Student: The target is an HPt domain-containing protein from Saccharospirillum.

Target sequence: MTADQPDQHLDDAALTDLRDLLEDDFSDLIETFLGDARERYTELVALNQHPEPDAQTVRGTAHSFKGSCLNVGVTRLAQLCRRLEEMANADQLDSVDSLLADIGTELTEVERLLRSQYL

Starting binder: MRKNRVFFFLAGKLLELMERKGIGVEDLPPEDRRDVERVMRIVRENGEPEPDDFAKILAVMRALR

Structure prediction before any mutation:
């Protein structure tokens, strides 16, 4: 199995396969993904601003976010979410500020790419 | 709404496709039937899908297209 591809934002083959299969429904799937992703990012930022962040909730949110990313072929963001999930699982939330910033930056780039290349 | 909005969106589209084609679960090949029955349970119970449930939906949709 191929290792992660950190230099690729999107799995173009996976997204093209989804577009071909879903036809008119594809744009709604992508909008659903983007809305869900923004909601989860907002939740993660809010959780991290709490004086004692709930690691279980952060882990669950990161895990679900990772799953959604993998399902649509958003591979670099999925990798970042996996790293957050691992840090939350190890109860290492004191040092996640830069990772959350990276997730936010990547989500913005993913949205730009999805809208320009697939919508 | 559940954490897996993308899954539930796609599951809904599979069920719509089956309804539109007049295909009941019992009309599917046994392997696909098992997969769709699981998807229907997850939707009915507002449950948490496993990672490969998404791929199973896609496979059935391809077979029905």
């Amino acid at each position: 199995m191929t290792a992660d591809q950190p230099d690729q934002h999107l799995d173009d083959a996976a997204l093209t396969d989804l577009r071909d299969l879903l036809e008119d429904d594809f744009s709604d799937l992508i909008e659903t993904f983007l809305g869900d992703a923004r909601e989860r990012y907002t939740e993660l930022v809010a959780l991290n601003q709490h004086p004692e962040p709930d690691a279980q909730t952060v882990r669950g949110t990161a895990h679900s976010f990772k799953g959604s990313c993998l399902n649509v072929g958003v591979t670099r963001l999925a990798q970042l979410c996996r790293r957050l999930e691992e840090m939350a699982n190890a109860d290492q939330l004191d040092s996640v500020d830069s990772l959350l910033a990276d997730i936010g930056t990547e989500l913005t780039e993913v949205e730009r790419l999805l809208r320009s290349q697939y919508l | 709404m559940r954490k897996n909005r993308v899954f539930f969106f796609l599951a809904g589209k599979l069920l719509e496709l089956m309804e539109r084609k007049g295909i009941g679960v019992e009309d599917l090949p046994p392997e696909d039937r098992r997969d769709v029955e699981r998807v229907m349970r997850i939707v009915r119970e507002n449950g948490e899908p496993e990672p490969d449930d998404f791929a199973k939906i896609l496979a059935v949709m391809r077979a029905l297209r």

Tutor: The structures here are computed, and every effect on binding is a calculated estimate rather than an experimental measurement.

Student: What does R5Y/V6A do in the binder's first helix?

Tutor: Predicted binding is essentially unchanged. Y5 gives up the arginine's salt bridges to target D36 and E39, but packs against target T32. A6 loses the valine's packing on target F33, while both new residues make backbone hydrogen bonds with target D36. Gains and losses may cancel, and the starting binder remains the baseline.

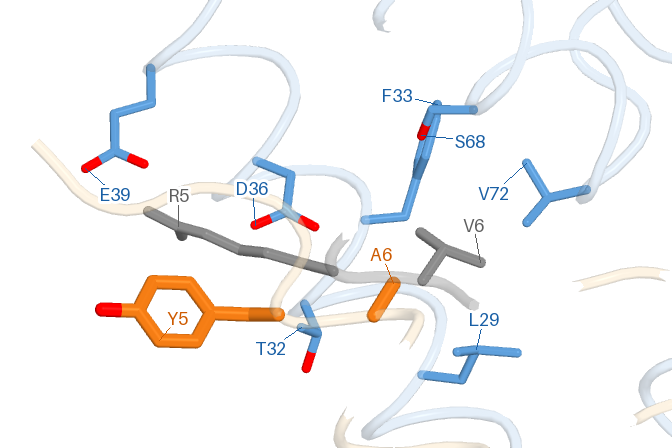
R5Y/V6A near target T32, F33, D36 and E39, with old side chains gray, new ones orange and target residues blue. Dashes in these pictures mark polar contacts in a single prediction; the text counts only contacts that most of the models share.

Student: What about P29A/P51V/A55Q?

Tutor: The modelled interface improves, making this the baseline. Binder loop position 29 has no steady target contact before or after. In helix 3, V51 grazes target G67 as well as the N71 that proline brushed, and the longer Q55 just reaches target N71. Such light contacts do not clearly explain the gain.

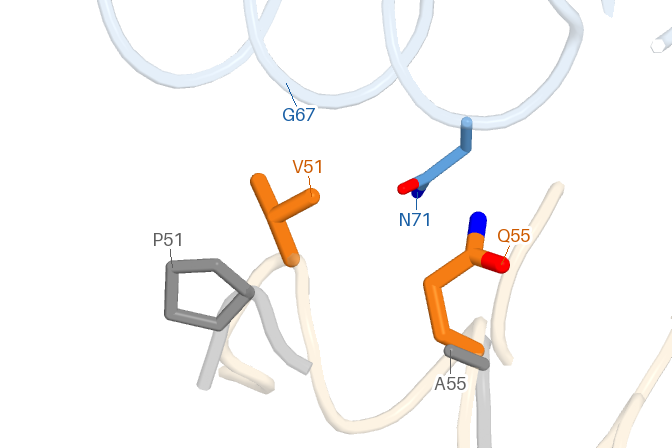
P51V and A55Q beside target G67 and N71.

Student: How does R5A/L58F compare with that?

Tutor: It is predicted to strengthen binding and is carried forward. A5 still packs on target D36, despite losing the salt bridge to target E39. In helix 3, F58 offers target L18 and L21 a broader hydrophobic face than leucine did. Binder N4 also gains hydrogen bonds to target S64 and S68, and binder V6 packs on that S68. The pair may seat the binder better, though neither change can take the credit alone.

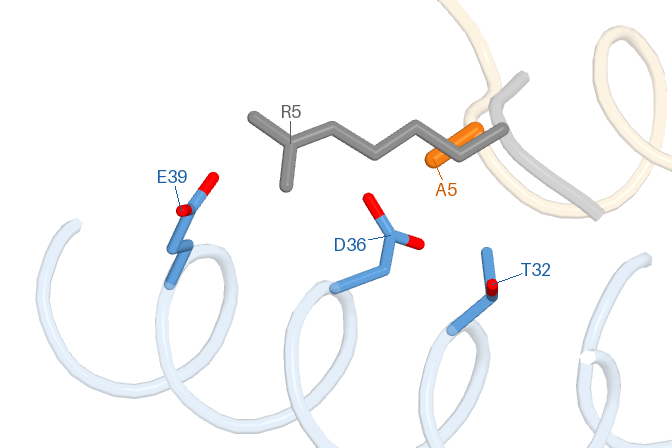
R5A with target T32, D36 and E39.

Student: And N4S/E50P/F54N?

Tutor: Predicted binding is reduced, and the pose shifts. In the binder's opening loop, the shorter S4 loses the hydrogen bonds to target S64 and S68. In helix 3, N54 only skims target N71, where phenylalanine packed. Loop residue 50 loses a faint contact with target H63. The first two losses seem likelier causes.

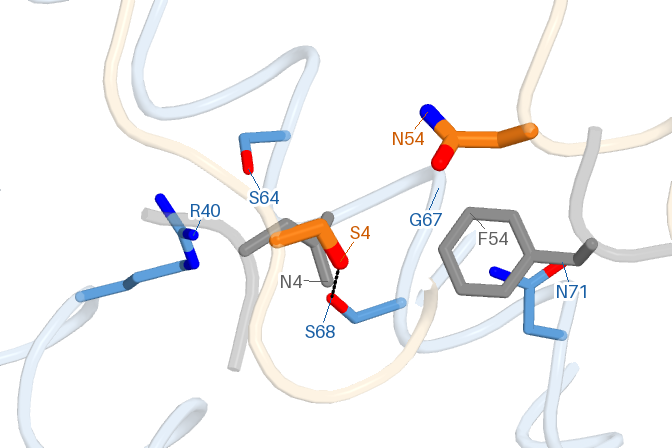
N4S and F54N among target R40, S64, G67, S68 and N71.

Student: What happens with K3N/V51M/F58H?

Tutor: The combination is predicted to be harmful. Binder position 3 is peripheral either way. M51 packs on target G67 and L70, but loses the backbone hydrogen bond to target N71 that V51 makes in the baseline. H58 still meets target L18 and L21, although its polar ring probably suits leucines less well. Binder N4's hydrogen bonds disappear too.

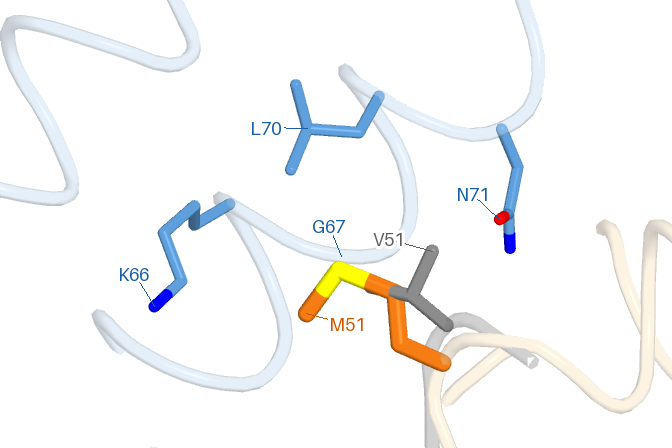
V51M near target K66, G67, L70 and N71.

Student: Where does D35N/M40Q/N46Q/R65K leave us?

Tutor: With improved predicted binding and a new baseline. Binder positions 35 and 40, in helix 2, and 46, in a loop, have no steady target contact. At the binder's tail, R65 has only a glancing contact by this stage. K65 forms a salt bridge with target E23, hydrogen bonds to the backbone of target D20 and packs on target L21. That plausibly explains the gain, though the other changes could contribute.

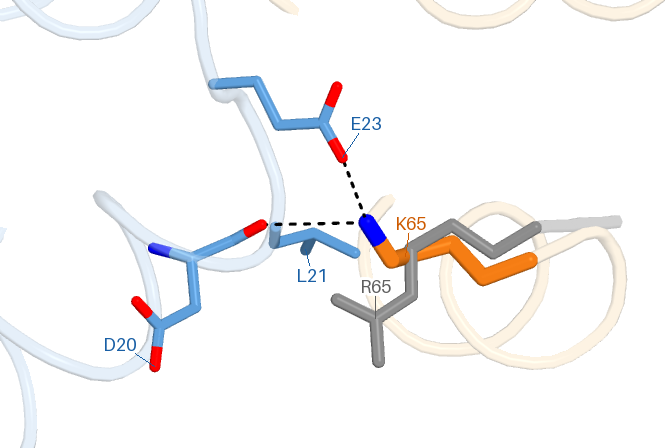
R65K beside target D20, L21 and E23.

Student: What comes of F9R/E48G/V51K/F58A?

Tutor: The modelled interface deteriorates sharply. In helix 1, R9 keeps the packing on target D28 and L29 and adds a salt bridge to that aspartate. However, binder G48 loses a hydrogen bond to target S64, K51 loses the one to target N71, and tiny A58 largely abandons target L18 and L21. Binder N4's bonds also go. The new charge pair apparently cannot compensate.

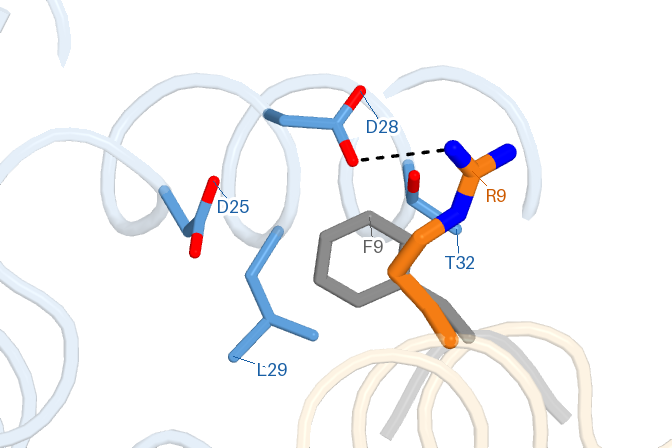
F9R with target D25, D28, L29 and T32.

Student: How about F9M/E48V/F58L/K65R?

Tutor: This is predicted to weaken binding greatly. Binder M9 and L58 keep their partners, but replace aromatic rings with slimmer side chains. V48 cannot hydrogen bond to target S64, and R65 retains only the packing on target L21. Binder N4 loses its bonds again. Restoring two starting residues fits the idea that F58 and K65 help, without proving it.

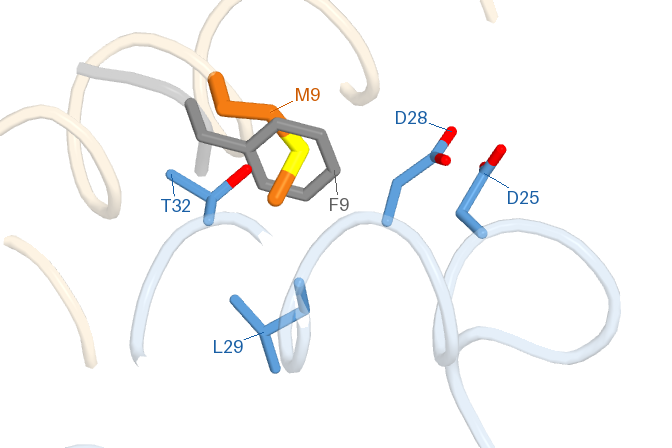
F9M with target D25, D28, L29 and T32.

Student: What does A5G/V6I do?

Tutor: It is predicted to be strongly deleterious. Binder G5 barely reaches target D36, while I6 adds target L29 and T32 to the valine's partners, F33 and S68. Glycine may destabilize the start of helix 1, or isoleucine may crowd its site. Touching more of the target does not guarantee a better fit.

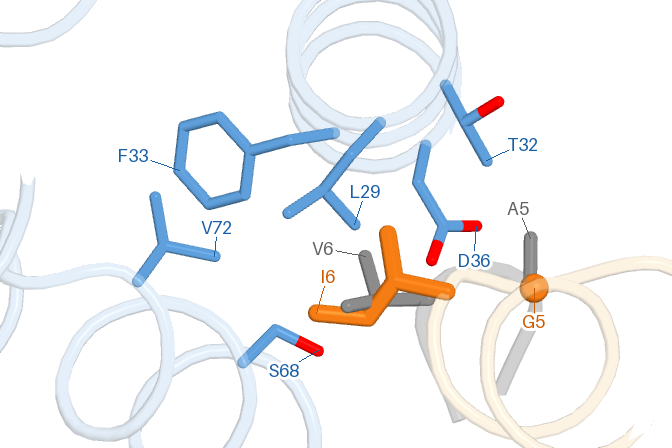
V6I and A5G near target L29, T32, F33, D36 and S68.

Student: And F9Y/E48S?

Tutor: That is predicted to be neutral, so the baseline stays. Binder Y9 preserves the aromatic packing on target D28 and L29 and adds a hydrogen bond to the backbone of target D25. Loop residue S48 loses the bond to target S64. Either that bond matters little or the tyrosine offsets its loss.

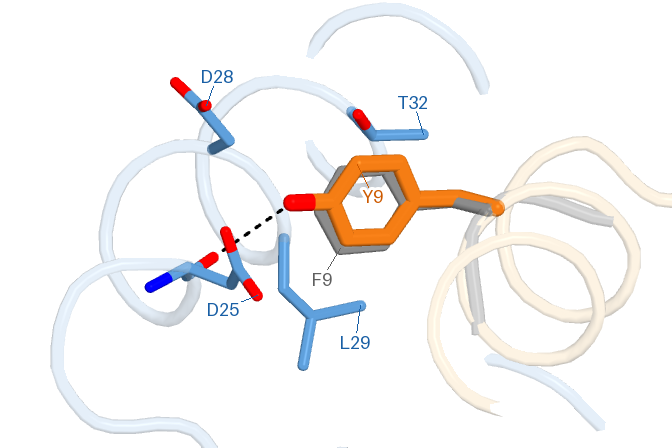
F9Y with target D25, D28, L29 and T32.

Student: What is the effect of R2Y/F58N/R62N/K65N?

Tutor: Predicted binding is greatly reduced. In the opening loop, uncharged Y2 forfeits the arginine's salt bridges to target D36 and E39. At the other end, the short, polar asparagines make only slight contacts, giving up the packing on target L18 and L21 and the salt bridge to target E23. Both ends of the binder seem to loosen.

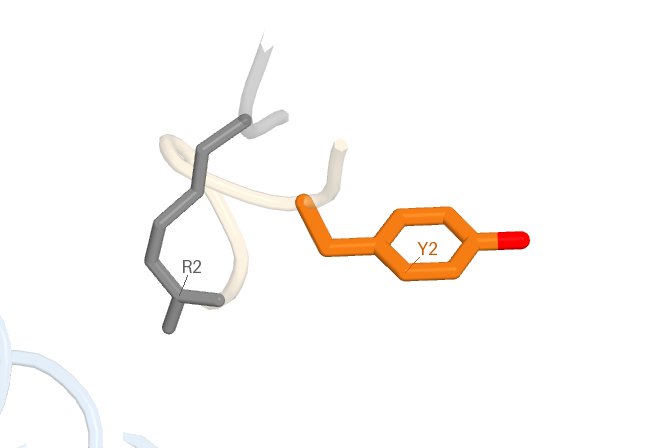
R2Y, with the old binder laid onto the new pose and no target residue close enough to draw.

Student: What about R2K/N4R/F58T/K65E?

Tutor: It is predicted to be very harmful, and the binder's placement is too uncertain to assign contacts. Judging from the baseline, E65 could repel target E23, T58 would cover less of the target's leucines, and R4 may be too long beside the target's serines. K2 at least keeps its charge. These remain guesses.

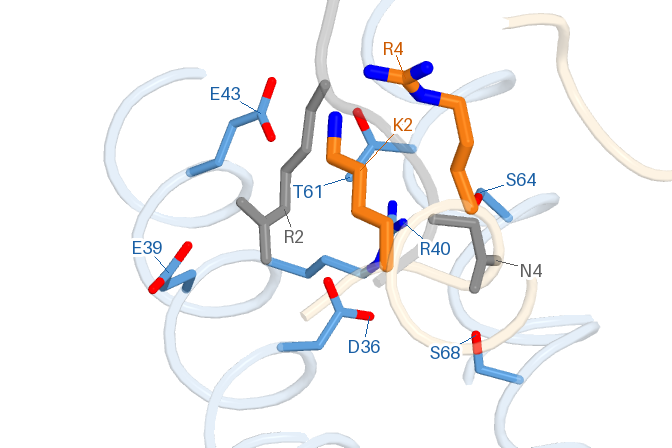
R2K and N4R, with the variant laid onto the earlier pose near target D36, E39, R40, S64 and S68.

Student: How does N4S/E50L/F54L/M61T fare?

Tutor: The modelled interface deteriorates severely. Binder S4 again loses the bonds to target S64 and S68, and L50 has no steady contact. L54 still packs on target N71, but in helix 3, T61 keeps only target L21 where methionine also reached L22. Binder R2 loses its salt bridge to target E39 as well, so the damage may be spread out.

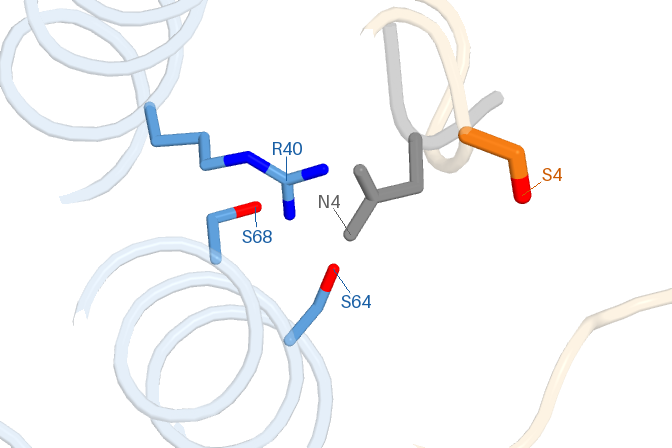
N4S beside target R40, S64 and S68.

Student: And K13Y/E48N/F54V?

Tutor: Predicted binding is much reduced, with the binder in a different pose. In helix 1, Y13 loses the lysine's salt bridge to target D25 and lies against target T32 and D36 instead. Binder V54 leaves target N71, and N48 leaves target S64. K13's charge pair may help fix the orientation, but this design does not isolate it.

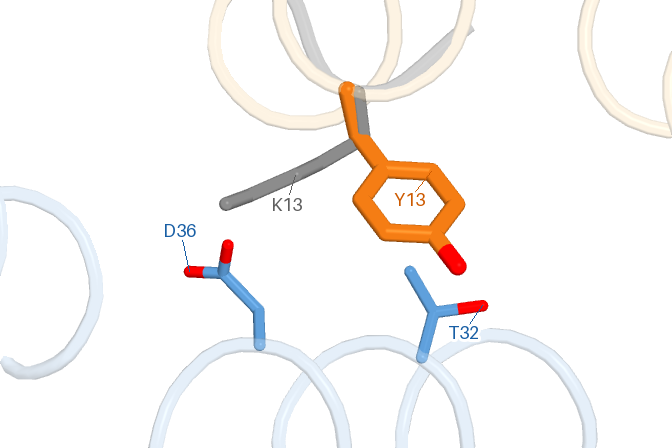
K13Y near target T32 and D36, with the old binder laid onto the new pose.

Student: What happens with A5I/E48A?

Tutor: It is predicted to weaken binding markedly. Binder I5 packs on target T32 as well as D36, while A48 loses the bond to target S64. Since the E48S design tolerates that loss, suspicion falls on isoleucine. Size alone is a poor explanation, because arginine and tyrosine fit there in earlier designs. Its branching close to the backbone may be awkward.

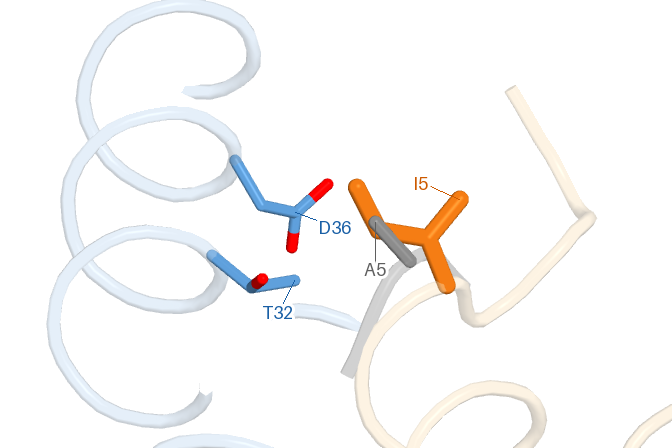
A5I against target T32 and D36.

Student: What about F9I/L10I/R62M?

Tutor: These changes are predicted to be highly deleterious. In helix 1, I9 trades target D28 for T32, and I10 loses the leucine's close packing on target L22 and L29. Binder M62 keeps target L21 and adds D17, but binder N4's hydrogen bonds vanish. Isoleucine is as hydrophobic as leucine, so shape may be the problem at position 10.

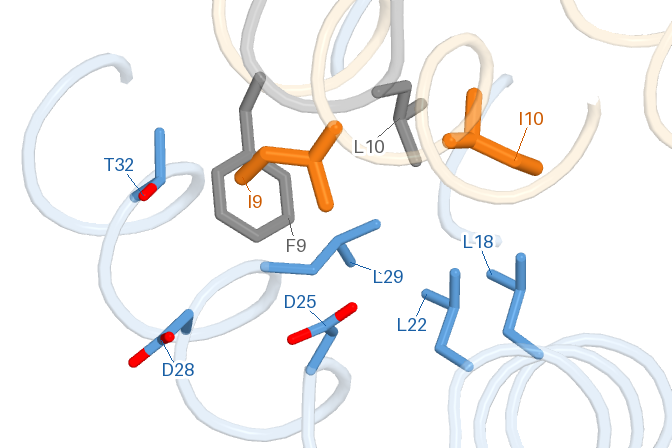
F9I and L10I among target L18, L22, D25, D28, L29 and T32.

Student: How does F54V/F58I/K65Q turn out?

Tutor: Predicted binding is reduced. Binder V54 still packs on target N71, but I58 holds only target L18, letting go of L21. Neutral Q65 keeps target L21 while losing the links to target D20 and E23, and binder N4's bonds go too. Less hydrophobic cover and a missing charge pair are plausible causes.

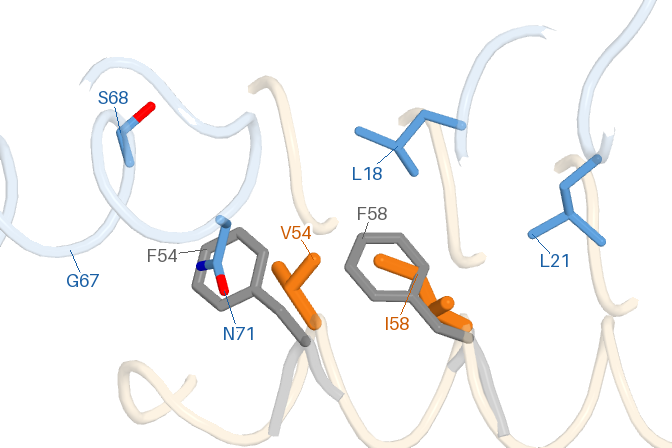
F58I and F54V near target L18, L21, G67, S68 and N71.

Student: Which design is best overall?

Tutor: The baseline combining P29A/P51V/A55Q, R5A/L58F and D35N/M40Q/N46Q/R65K. Its predicted binding is far better than the starting binder's, and its interface is modelled with confidence.

Final binder: MRKNAVFFFLAGKLLELMERKGIGVEDLAPEDRRNVERVQRIVREQGEPEVDDFQKIFAVMRALK

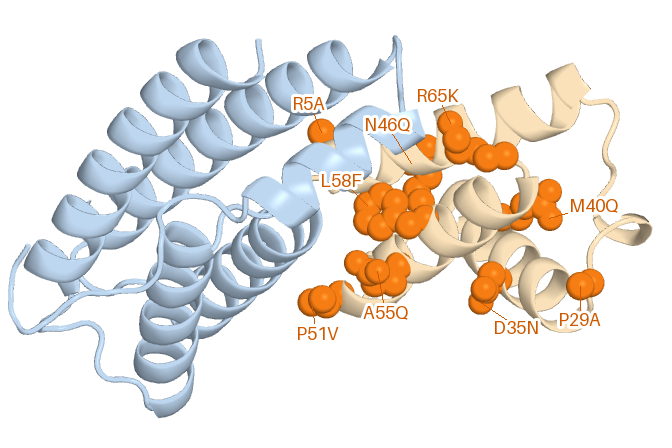
The final complex, with the target pale blue, the binder pale orange and side chains that differ from the start as orange spheres.

Student: So what does this target want from a binder?

Tutor: The predictions favor hydrophobic cover for its leucines: binder F58 on L18 and L21, M61 on L21 and L22, L10 on L22 and L29, and phenylalanine or tyrosine at 9 on D28 and L29. Nearby, they favor alanine at 5 against target D36 and valine at 6 against target F33.

Around this core, they favor positive side chains facing the target's acids: binder R2 at D36 and E39, K13 at D25, and K65 at E23. Binder N4 supplies an amide for target S64 and S68, while target N71 receives packing from F54 and hydrogen bonds from Q55 and the V51 backbone.

Designs fare worse in the predictions with small or polar residues at 58, isoleucine at 5, 6 or 10, glycine at 5, or the loss of those positive charges or N4's hydrogen bonds. Every design combines several changes, so each individual preference remains an inference.